Target: Rhodanese domain-containing protein, from Bdellovibrionota, numbered from the first residue shown: MWKVINAIIVRKKITAFKNMNAIIIDVRTKEEFQTSSNPNSKNIPLDLIEANLKNFDPNKPIIVCCRSGHRSGIAAKIIRKHGFQKVLNGGPWQNTK

Starting binder, an antibody Fv with a heavy chain (HC) and a light chain (LC), each numbered sequentially: VH: EVQLQQSGAELVKPGASVKLSCTASGFTITKYIIHWVKQRPEQGLEWIGRIVPYNGNTKYDPKFQGKATITADTSSNTAYLQLSSLTSEDTAVYYCARSAILRYWGQGTTLTVSS VL: DIVLTQSQKFMSTSVGDRVSVTCKASQNIEFDLAWYQQKPGQSPKALIYSATNRHSGVPDRFTGSGSGTDFTLTISNVQSEDLAEYFCQQDLTDPYTFGGGTKLEIK

Here is the predicted structure of the unmutated complex.
């Protein structure tokens, strides 16, 4: 029951972020992304996320995703520490479609 | 290879100021948060603050505001920690560390404040 | 400030043993806890981030566990080179804070 409720809440937040023209970042490996991914997302593997943040507008909303939500949770915290205002852990990348 | 090379040991008198350096190799500091951490044997590790070099934003532990100033020179790939109005309480080893999650640490700089 | 308490200041063990270093946070810090190893005369070395994730190059005998307020670093099959002080650190909120450390002695 908790998992179903949390999934609905996350999908509603993703829709809200998309309506604000959020950037979708998939933090999975290059190989995972090439196998299957949301074509409207950018692949920046978790190890490289911090190195790429200077190129983003810190006021632009960002959705991060991965396979299960674990790596994207870590990425979201890194992004917030760089001063980004609107950052959502979108969980599994399929949620971002 | 990611490395943070810190400046050499300092022996300074009370009341003086000192500027410690942390030079990066194997990466560009404009891409990462750089932290400064103080270590004393009885007080352990204390986070001083951090800088985001690409925009210059800093944050400090309130205990170090007025004492510490963190800067970066992106052209020399170097972060700095300036400590003012030195007292014996500032005698410590000072580390710089890279990344939001403090993965890579410099070798440390020993500062001794002695009359 | 979030206080991190490592209740054991000193621990003694033998090669091959399993030992657990604990860290208790004064409030819920979710998974925002890191573990560091500091060998005598050296700078800290990062072991674990986000409570459970081992940094690359860290031997798999080092395992982080816990969430919320109670965290553990477990060292299985202790080796003589594990002689060090171990610190936890939180990065949920500023200022970042460290535990007081646990010195591991190996007989």
């Amino acid at each position: 029951m908790w998992k179903v409720i949390n999934a609905i809440i996350v999908r509603k937040k993703i829709t809200a972020f998309k309506n604000m023209n959020a950037i979708i970042i998939d933090v999975r490996t290059k190989e995972e992304f090439q196998t299957s991914s949301n074509p409207n997302s950018k692949n920046i593997p978790l190890d490289l996320i911090e190195a790429n943040l200077k190129n983003f507008d810190p006021n632009k909303p960002i959705i991060v995703c991965c396979r299960s939500g674990h790596r994207s949770g870590i990425a979201a915290k890194i992004i917030r520490k760089h001063g980004f205002q609107k950052v959502l852990n979108g969980g599994p990348w399929q949620n971002t479609k | 290879e990611v490395q943070l090379q810190q400046s050499g040991a300092e022996l300074v008198k009370p009341g003086a100021s000192v500027k410690l350096s942390c030079t990066a190799s194997g990466f560009t500091i404009t891409k990462y948060i750089i932290h400064w951490v103080k270590q004393r044997p009885e007080q352990g590790l204390e986070w001083i603050g951090r800088i985001v070099p690409y925009n210059g934003n800093t944050k400090y532990d309130p205990k170090f505001q007025g004492k510490a100033t963190i800067t970066a020179d992106t052209s020399s790939n170097t972060a700095y920690l300036q400590l003012s109005s030195l007292t014996s309480e500032d005698t410590a080893v000072y580390y710089c560390a890279r990344s939001a999650i403090l993965r890579y640490w410099g070798q440390g700089t020993t500062l001794t404040v002695s009359s | 400030d979030i206080v991190l308490t490592q209740s054991q200041k000193f621990m003694s063990t033998s090669v091959g043993d399993r030992v657990s270093v604990t860290c208790k946070a004064s409030q819920n810090i979710e998974f925002d806890l890191a573990w560091y190893q500091q060998k005598p005369g050296q700078s800290p070395k990062a072991l674990i981030y986000s409570a459970t994730n081992r940094h690359s190059g860290v031997p798999d005998r080092f395992t982080g566990s816990g969430s919320g307020t109670d965290f553990t670093l477990t060292i299985s099959n202790v080796q003589s080179e594990d002689l060090a002080e171990y610190f936890c650190q939180q990065d949920l909120t500023d200022p970042y804070t460290f535990g007081g450390g646990t010195k591991l002695e190996i007989k």

Every structure, contact and effect on binding in this document is computed, and none has been measured in a laboratory.

## Trial 1: HC S99R and LC D32A

Kindly let me know what you would expect S99R in CDR-H3 of HC, made together with D32A in CDR-L1 of LC, to do to the strength of binding, if anything.

Result: Probably weaken it, and the predicted loss is large, so the parent sequence stays as it is. In the parent, HC Ser99 only grazes the target's Glu50, while LC Asp32 packs against the target's Lys77 and forms a salt bridge with it. The model finds no dependable placement for the variant. Losing the negative charge opposite Lys77 may contribute, but the two mutations are not separated.

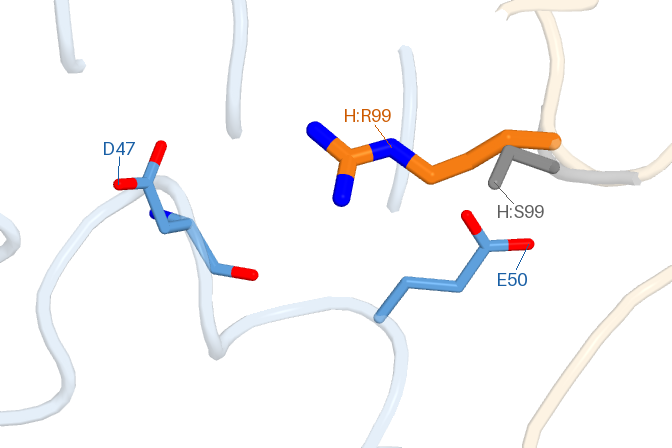
HC S99R laid onto the earlier design's pose, with the old side chain in gray, the new one in orange and the target's Asp47 and Glu50 in blue. These views use one predicted model apiece and draw its polar contacts as dashes; the text goes by what most predictions agree on, which may be fewer bonds.

## Trial 2: HC Y32F and LC D91S

I'd welcome your opinion on whether Y32F in CDR-H1 of HC, paired with D91S in CDR-L3 of LC, pushes the affinity of the binder up or down.

Result: Down, by the prediction, and the parent sequence is kept. HC Phe32 still packs on the target's Glu50 and Ala51, just as Tyr32 does. On LC, Asp91 has a salt bridge with the target's Lys81; Ser91 keeps only a hydrogen bond from its backbone. HC Arg50 now also sits near Lys81, positive beside positive. The lost acid is a likely reason for the decline, though the pair was tested as one.

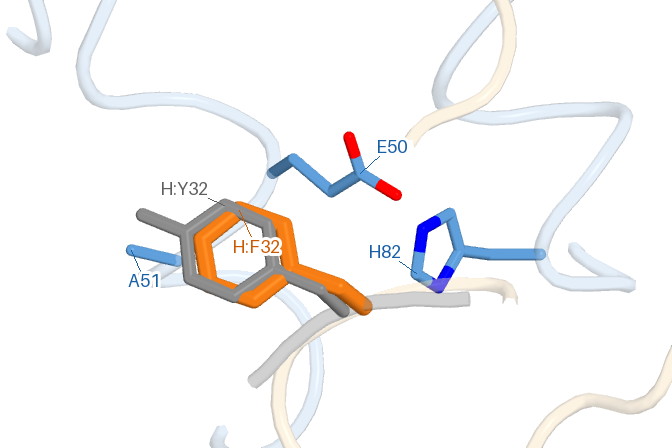
HC Y32F beside the target's Glu50, Ala51 and His82.

## Trial 3: HC S99T and LC Y96F

May I ask you to tell me whether the variant with S99T in CDR-H3 of HC and Y96F in CDR-L3 of LC binds the target less or more avidly than the parent sequence?

Result: Much less avidly, as predicted, so neither mutation is carried forward. Both are small changes: threonine is slightly bulkier than serine, and phenylalanine is tyrosine without its hydroxyl. In the parent, HC Ser99 lightly touches the target's Glu50 and LC Tyr96 lightly touches Lys81. The variant has no reliable modelled pose, and such slight contacts do not explain so large a drop.

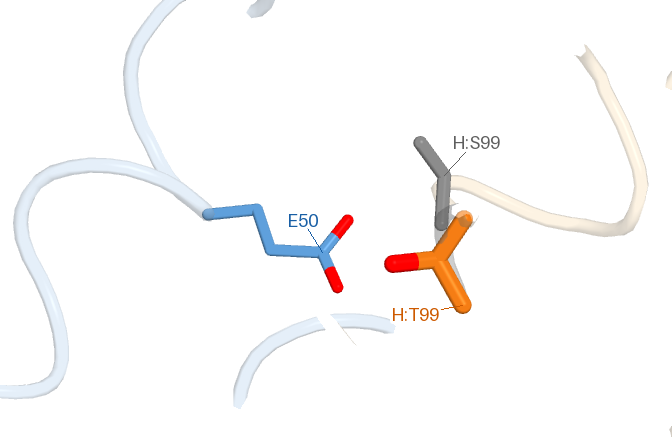
HC S99T laid onto the earlier design's pose, near the target's Glu50.

## Trial 4: HC Y54V and LC Y96A

What would you expect Y54V in CDR-H2 of HC, together with Y96A in CDR-L3 of LC, to do to the strength of binding, if anything?

Result: Probably weaken it, with a large predicted loss; the parent sequence is unchanged. HC Tyr54 packs on the target's Lys54 and hydrogen-bonds to His82. Valine is smaller and cannot form a side-chain hydrogen bond, which may be part of the trouble. LC Tyr96 made only slight contact with Lys81. The new complex cannot be placed with confidence, so the two effects stay entangled.

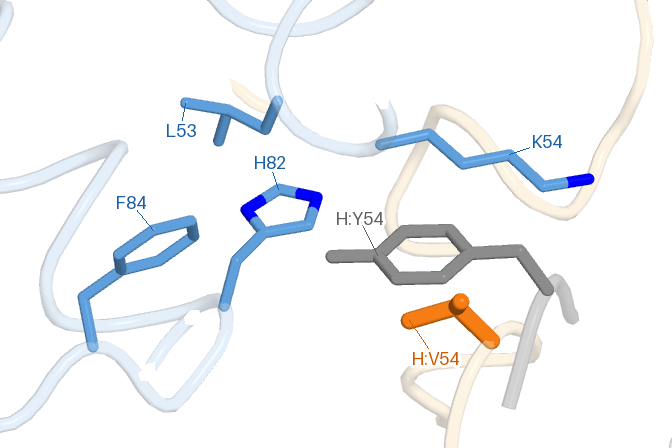
HC Y54V beside the target's Leu53, Lys54, His82 and Phe84.

## Trial 5: HC I33V and HC Y54S

Do you think I33V in CDR-H1 and Y54S in CDR-H2, both on HC, push the affinity of the binder up or down?

Result: Down, and far down in the prediction, so the parent sequence remains. HC Ile33 packs on the target's Lys81 and His82, and its backbone hydrogen-bonds to Glu50. HC Tyr54 covers Lys54 and hydrogen-bonds to His82. Both replacements are smaller, which probably costs packing. No trustworthy pose emerges to show which loss matters more.

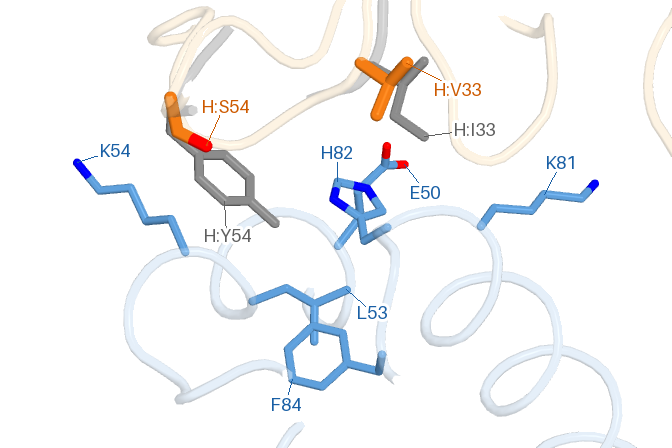
HC I33V and Y54S laid onto the earlier design's pose, with the target's Glu50, Leu53, Lys54, Lys81, His82 and Phe84.

## Trial 6: HC I33Q and LC F31D

Would the variant carrying I33Q in CDR-H1 of HC and F31D in CDR-L1 of LC bind the target less or more avidly than the parent sequence?

Result: Much less avidly, according to the prediction, and the parent sequence holds. HC Ile33 is a greasy side chain resting on the target's Lys81 and His82; glutamine is polar and probably suits that place less well. LC Phe31 has no steady contact with the target, so the contacts say little about F31D. The variant's pose is again uncertain.

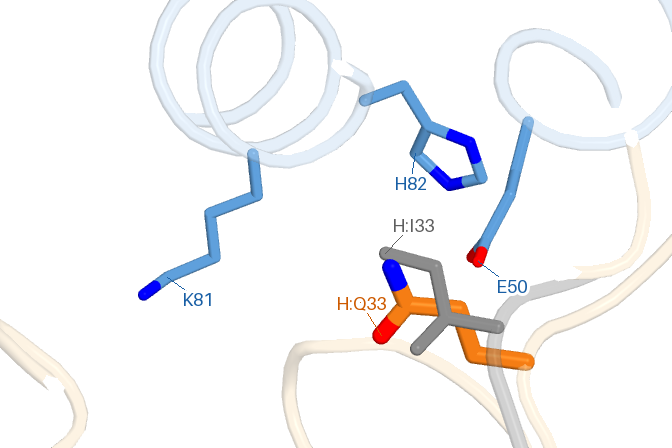
HC I33Q beside the target's Glu50, Lys81 and His82.

## Trial 7: HC S99G

Kindly tell me what S99G, a single mutation in CDR-H3 of HC, might do to the strength of binding, if anything.

Result: Probably strengthen it, and the predicted gain is large. Glycine at HC 99 joins the parent sequence. The listed contact hardly changes: Ser99 grazes the target's Glu50, and so does Gly99. The benefit therefore does not come from a new bond at this position. Glycine has no side chain, so a plausible inference is that this tight spot favors the least bulk.

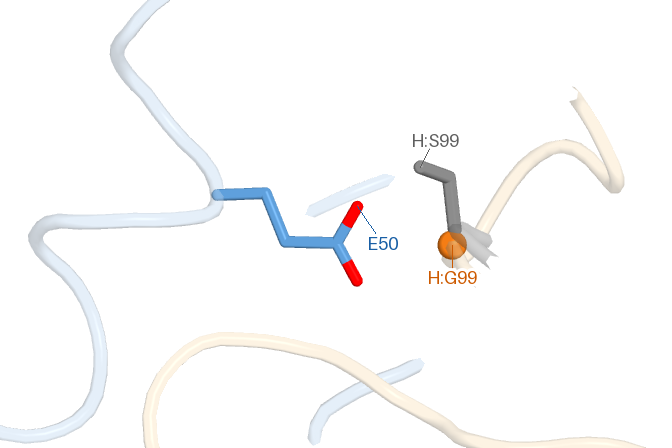
HC S99G beside the target's Glu50.

## Trial 8: HC A100Q and LC Y96Q

Does A100Q in CDR-H3 of HC, combined with Y96Q in CDR-L3 of LC, push the affinity of the binder up or down?

Result: Down, with a large predicted loss, so the parent sequence keeps both original residues. HC Ala100 packs on the target's Ile78 and Lys81, and its backbone hydrogen-bonds to Glu50. Glutamine is longer and polar, and may not fit there. LC Tyr96 now hydrogen-bonds to Lys81 in the parent. The variant yields no dependable pose, and this pair alone cannot assign the blame.

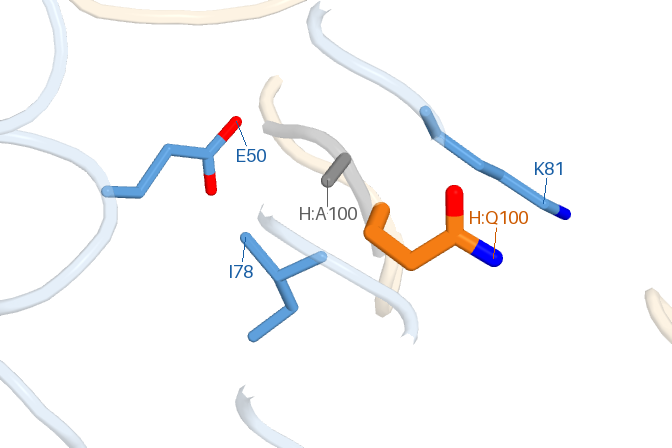
HC A100Q beside the target's Glu50, Ile78 and Lys81.

## Trial 9: HC K31R and LC T52N

May I ask whether the variant with K31R in CDR-H1 of HC and T52N in CDR-L2 of LC binds the target less or more avidly than the parent sequence?

Result: About equally avidly, by the prediction, so the parent sequence stays. HC Lys31 packs on the target's Ala51 and Lys54. Arg31 does the same and adds a side-chain hydrogen bond to the backbone of Ala51. LC Asn52 gains a faint touch on His70, where Thr52 had no steady contact. Both HC residues are long and positively charged, which may be why so little changes.

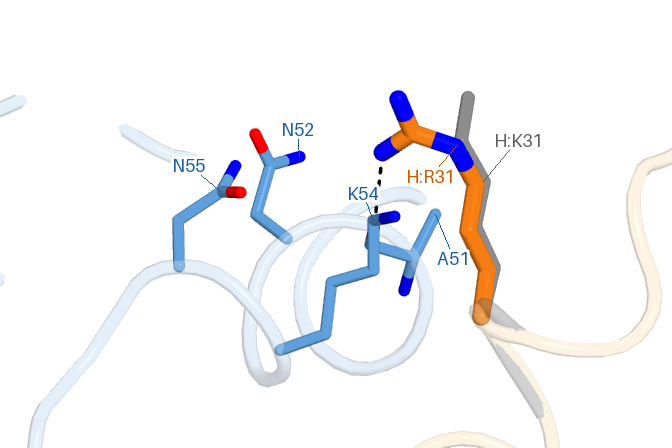
HC K31R beside the target's Ala51, Asn52, Lys54 and Asn55.

## Trial 10: HC G99Y and LC Y49R

What would you expect G99Y in CDR-H3 of HC, with Y49R in the LC framework, to do to the strength of binding, if anything?

Result: Probably weaken it, and severely in the prediction; the parent sequence is retained. HC Gly99 only brushes the target's Glu50, and tyrosine puts a large ring where there was no side chain. LC Tyr49 packs on the target's Ile74, a greasy partner that charged arginine probably suits less well. The model offers no firm pose, so the shares cannot be divided.

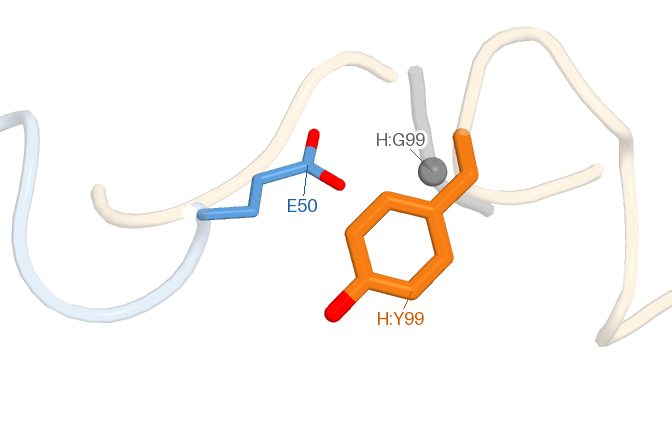
HC G99Y laid onto the earlier design's pose, near the target's Glu50.

## Trial 11: HC G99T

Would G99T, made alone in CDR-H3 of HC, push the affinity of the binder up or down?

Result: Down, and by a large predicted margin, so Gly99 stays in the parent sequence. No second mutation clouds this one. Gly99 makes only a slight contact with the target's Glu50, and the threonine variant has no reliable pose. The added side-chain bulk is the likeliest culprit, though the contacts cannot confirm it.

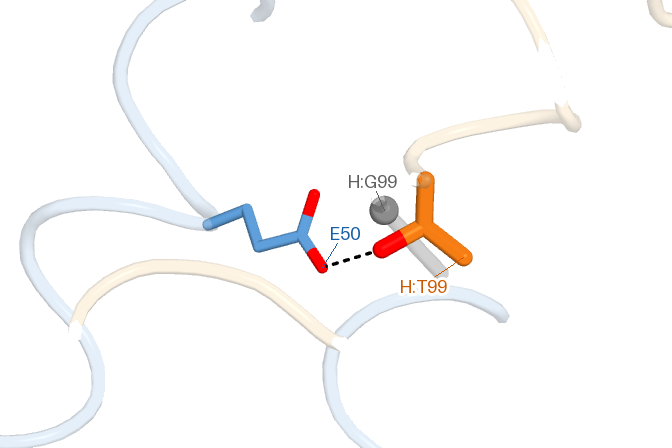
HC G99T beside the target's Glu50.

## Trial 12: LC Y96Q

Does the variant with Y96Q alone, in CDR-L3 of LC, bind the target less or more avidly than the parent sequence?

Result: Equally avidly, or nearly so, in the prediction, and the parent sequence keeps Tyr96. That tyrosine hydrogen-bonds to the target's Lys81, while Gln96 only skims it. Losing the bond appears to cost little. Since Y96Q is tolerated alone, A100Q is the likelier source of the large loss in Trial 8.

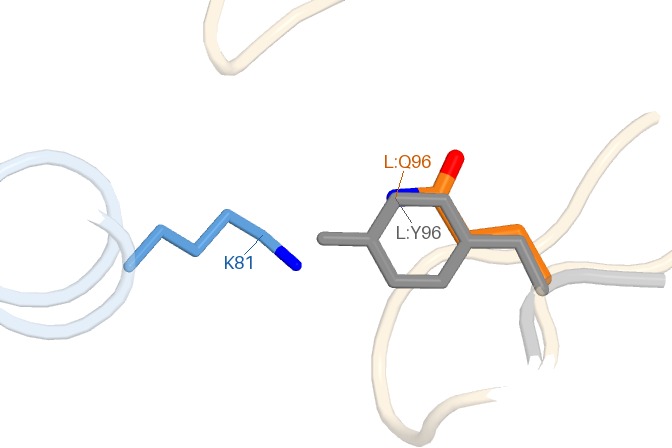
LC Y96Q beside the target's Lys81.

## Trial 13: HC V52I and LC Y96D

Kindly let me know what you would expect V52I in CDR-H2 of HC, together with Y96D in CDR-L3 of LC, to do to the strength of binding, if anything.

Result: Probably strengthen it, a plain predicted gain, and both mutations enter the parent sequence. HC Val52 barely reaches the target's His82, whereas the larger Ile52 packs on it. LC Asp96 gives up Tyr96's hydrogen bond to Lys81 and keeps a light touch. The fuller packing at His82 is a reasonable explanation, but the pair was not split.

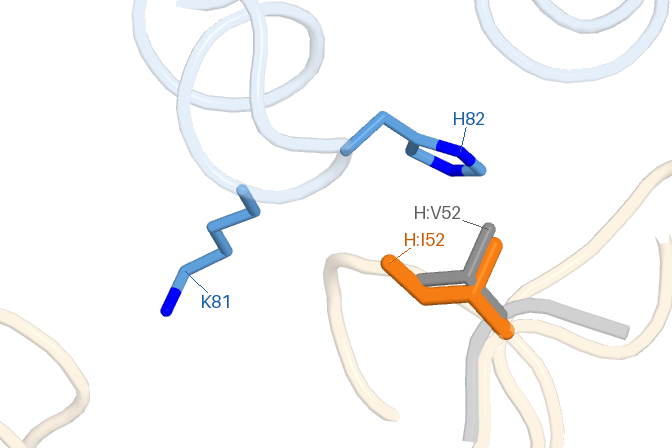
HC V52I beside the target's Lys81 and His82.

## Trial 14: HC Y54F and HC G99N

I'd be glad of your opinion: do Y54F in CDR-H2 and G99N in CDR-H3, both on HC, push the affinity of the binder up or down?

Result: Down, as predicted, and the parent sequence is unchanged. HC Phe54 still packs on the target's Lys54, as Tyr54 does. HC Asn99 even gains ground, packing on Glu50 and hydrogen-bonding to it, where Gly99 only brushed past. The contacts therefore do not explain the decline. An extra hydrogen bond in a model does not guarantee a better design.

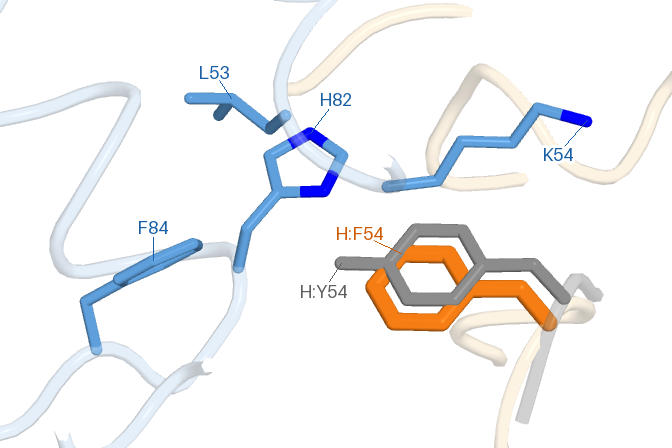
HC Y54F beside the target's Leu53, Lys54, His82 and Phe84.

## Trial 15: HC G99T, in the updated parent

Now that the parent sequence carries HC Ile52 and LC Asp96, does the variant with G99T in CDR-H3 of HC bind the target less or more avidly?

Result: Much less avidly, in the prediction, so Gly99 is kept. Here the contacts can be read. Thr99 touches the target's Glu50 as lightly as Gly99 does, but its neighbor HC Ala100 no longer packs on Lys81. LC Asp94 gains a salt bridge with Lys81, which evidently does not compensate. The added bulk may disturb the residue next door.

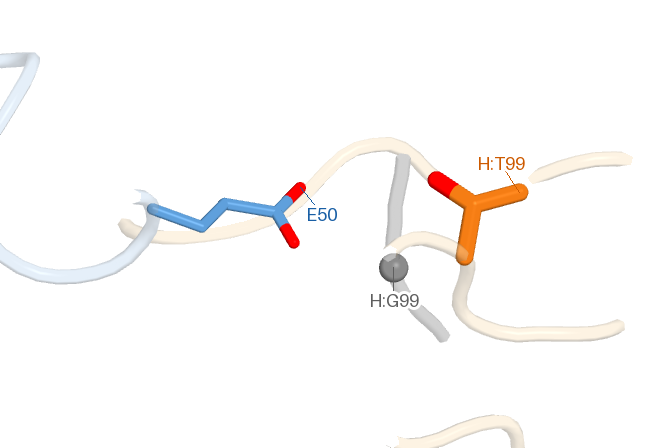
HC G99T in the updated parent, beside the target's Glu50.

## Trial 16: HC T30D and LC S50T

What might T30D in CDR-H1 of HC, along with S50T in CDR-L2 of LC, do to the strength of binding, if anything?

Result: Probably strengthen it, a plain gain in the prediction, and both mutations join the parent sequence. HC Thr30 barely meets the target's Lys54; Asp30 packs on it and forms a salt bridge. LC Ser50 only grazes Ile74 and Lys77, while Thr50 packs on Lys77. LC Asp91 also gains a salt bridge with Lys81. Opposite charges at Lys54 plausibly help, though S50T may share the credit.

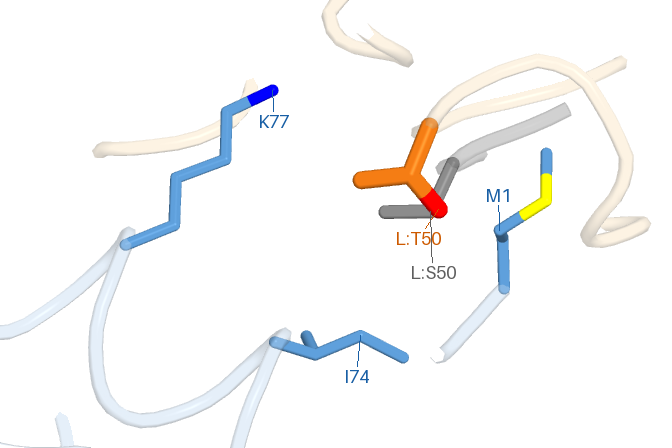
LC S50T beside the target's Met1, Ile74 and Lys77.

## Trial 17: HC Y54E and LC D91W

In your opinion, does Y54E in CDR-H2 of HC, paired with D91W in CDR-L3 of LC, push the affinity of the binder up or down?

Result: Down, and steeply, by the prediction; the parent sequence stands. HC Glu54 still packs on the target's Lys54 but loses Tyr54's packing and hydrogen bond at His82. LC Trp91 packs on Lys77 and Lys81, yet being uncharged it cannot replace Asp91's salt bridges to both. LC Glu30 and Asp94 pick up salt bridges to those lysines, without rescuing the prediction. Packing on Ile78 by HC Ile101 and on Ile74 by LC Tyr49 also disappears.

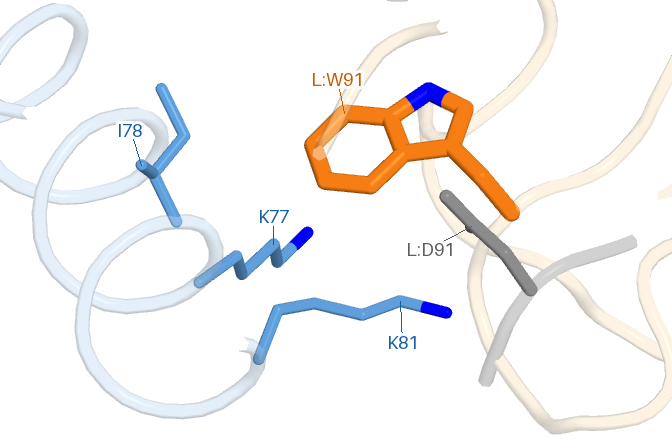
LC D91W beside the target's Lys77, Ile78 and Lys81.

## Trial 18: HC I52Q and LC D96S

May I ask whether the variant with I52Q in CDR-H2 of HC and D96S in CDR-L3 of LC binds the target less or more avidly than the parent sequence?

Result: Much less avidly, as predicted, and the parent sequence is kept. HC Gln52 packs on the target's His82 and adds a side-chain hydrogen bond to its backbone. Elsewhere, HC Tyr54 loses its hydrogen bond to His82, LC Asp91 loses its salt bridge with Lys77, and HC Arg50 comes close to the like-charged Lys81. Polar glutamine may suit this spot less well than isoleucine, but LC Ser96 changed too.

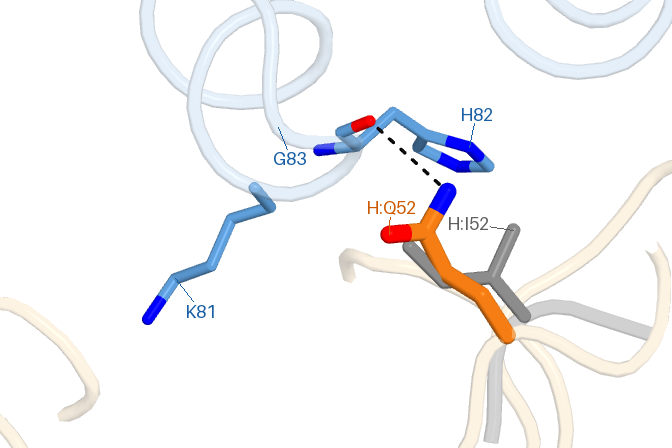
HC I52Q beside the target's Lys81, His82 and Gly83.

## Which design leads at the end?

The parent sequence left by Trial 16 is the overall best. It carries T30D, V52I and S99G on HC, and S50T and Y96D on LC, and is predicted to bind far better than the starting design. Its sequence is: VH: EVQLQQSGAELVKPGASVKLSCTASGFTIDKYIIHWVKQRPEQGLEWIGRIIPYNGNTKYDPKFQGKATITADTSSNTAYLQLSSLTSEDTAVYYCARGAILRYWGQGTTLTVSS VL: DIVLTQSQKFMSTSVGDRVSVTCKASQNIEFDLAWYQQKPGQSPKALIYTATNRHSGVPDRFTGSGSGTDFTLTISNVQSEDLAEYFCQQDLTDPDTFGGGTKLEIK

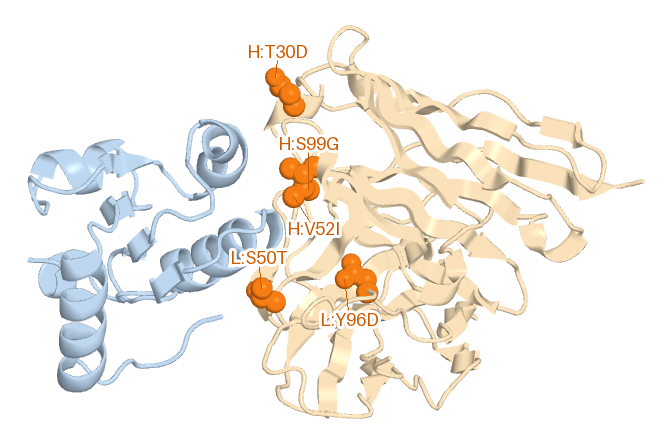
The whole final complex, with the target in pale blue, the binder in pale orange and the side chains that differ from the start as orange spheres.

## What does this target want from a binder?

The predictions favor acids facing its lysines. HC Asp30 pairs with the target's Lys54, LC Asp32 with Lys77, and LC Asp91 with Lys77 and Lys81. Replacing either LC acid accompanies a predicted loss, though always alongside another mutation.

They also favor greasy side chains of the right size on HC. Ile33 and Ile52 pack at His82, and Ala100 sits small against Ile78 and Lys81. The polar or smaller replacements tried at these positions all coincide with weaker predictions, again in pairs. Tyr54 looks worth keeping for Lys54 and His82: valine, serine, phenylalanine and glutamate all appear in losing pairs.

The clearest lesson is HC 99, where glycine is favored. Serine and threonine are each predicted to be far worse in single-mutation comparisons, and asparagine, tyrosine and arginine appear only in weaker variants.

Some positions look forgiving. LC 96 accepts glutamine with little predicted change, and HC 31 seems content with lysine or arginine.

What the predictions advise against is bulk at HC 99, the loss of acids near the lysines, and trusting a new hydrogen bond for its own sake.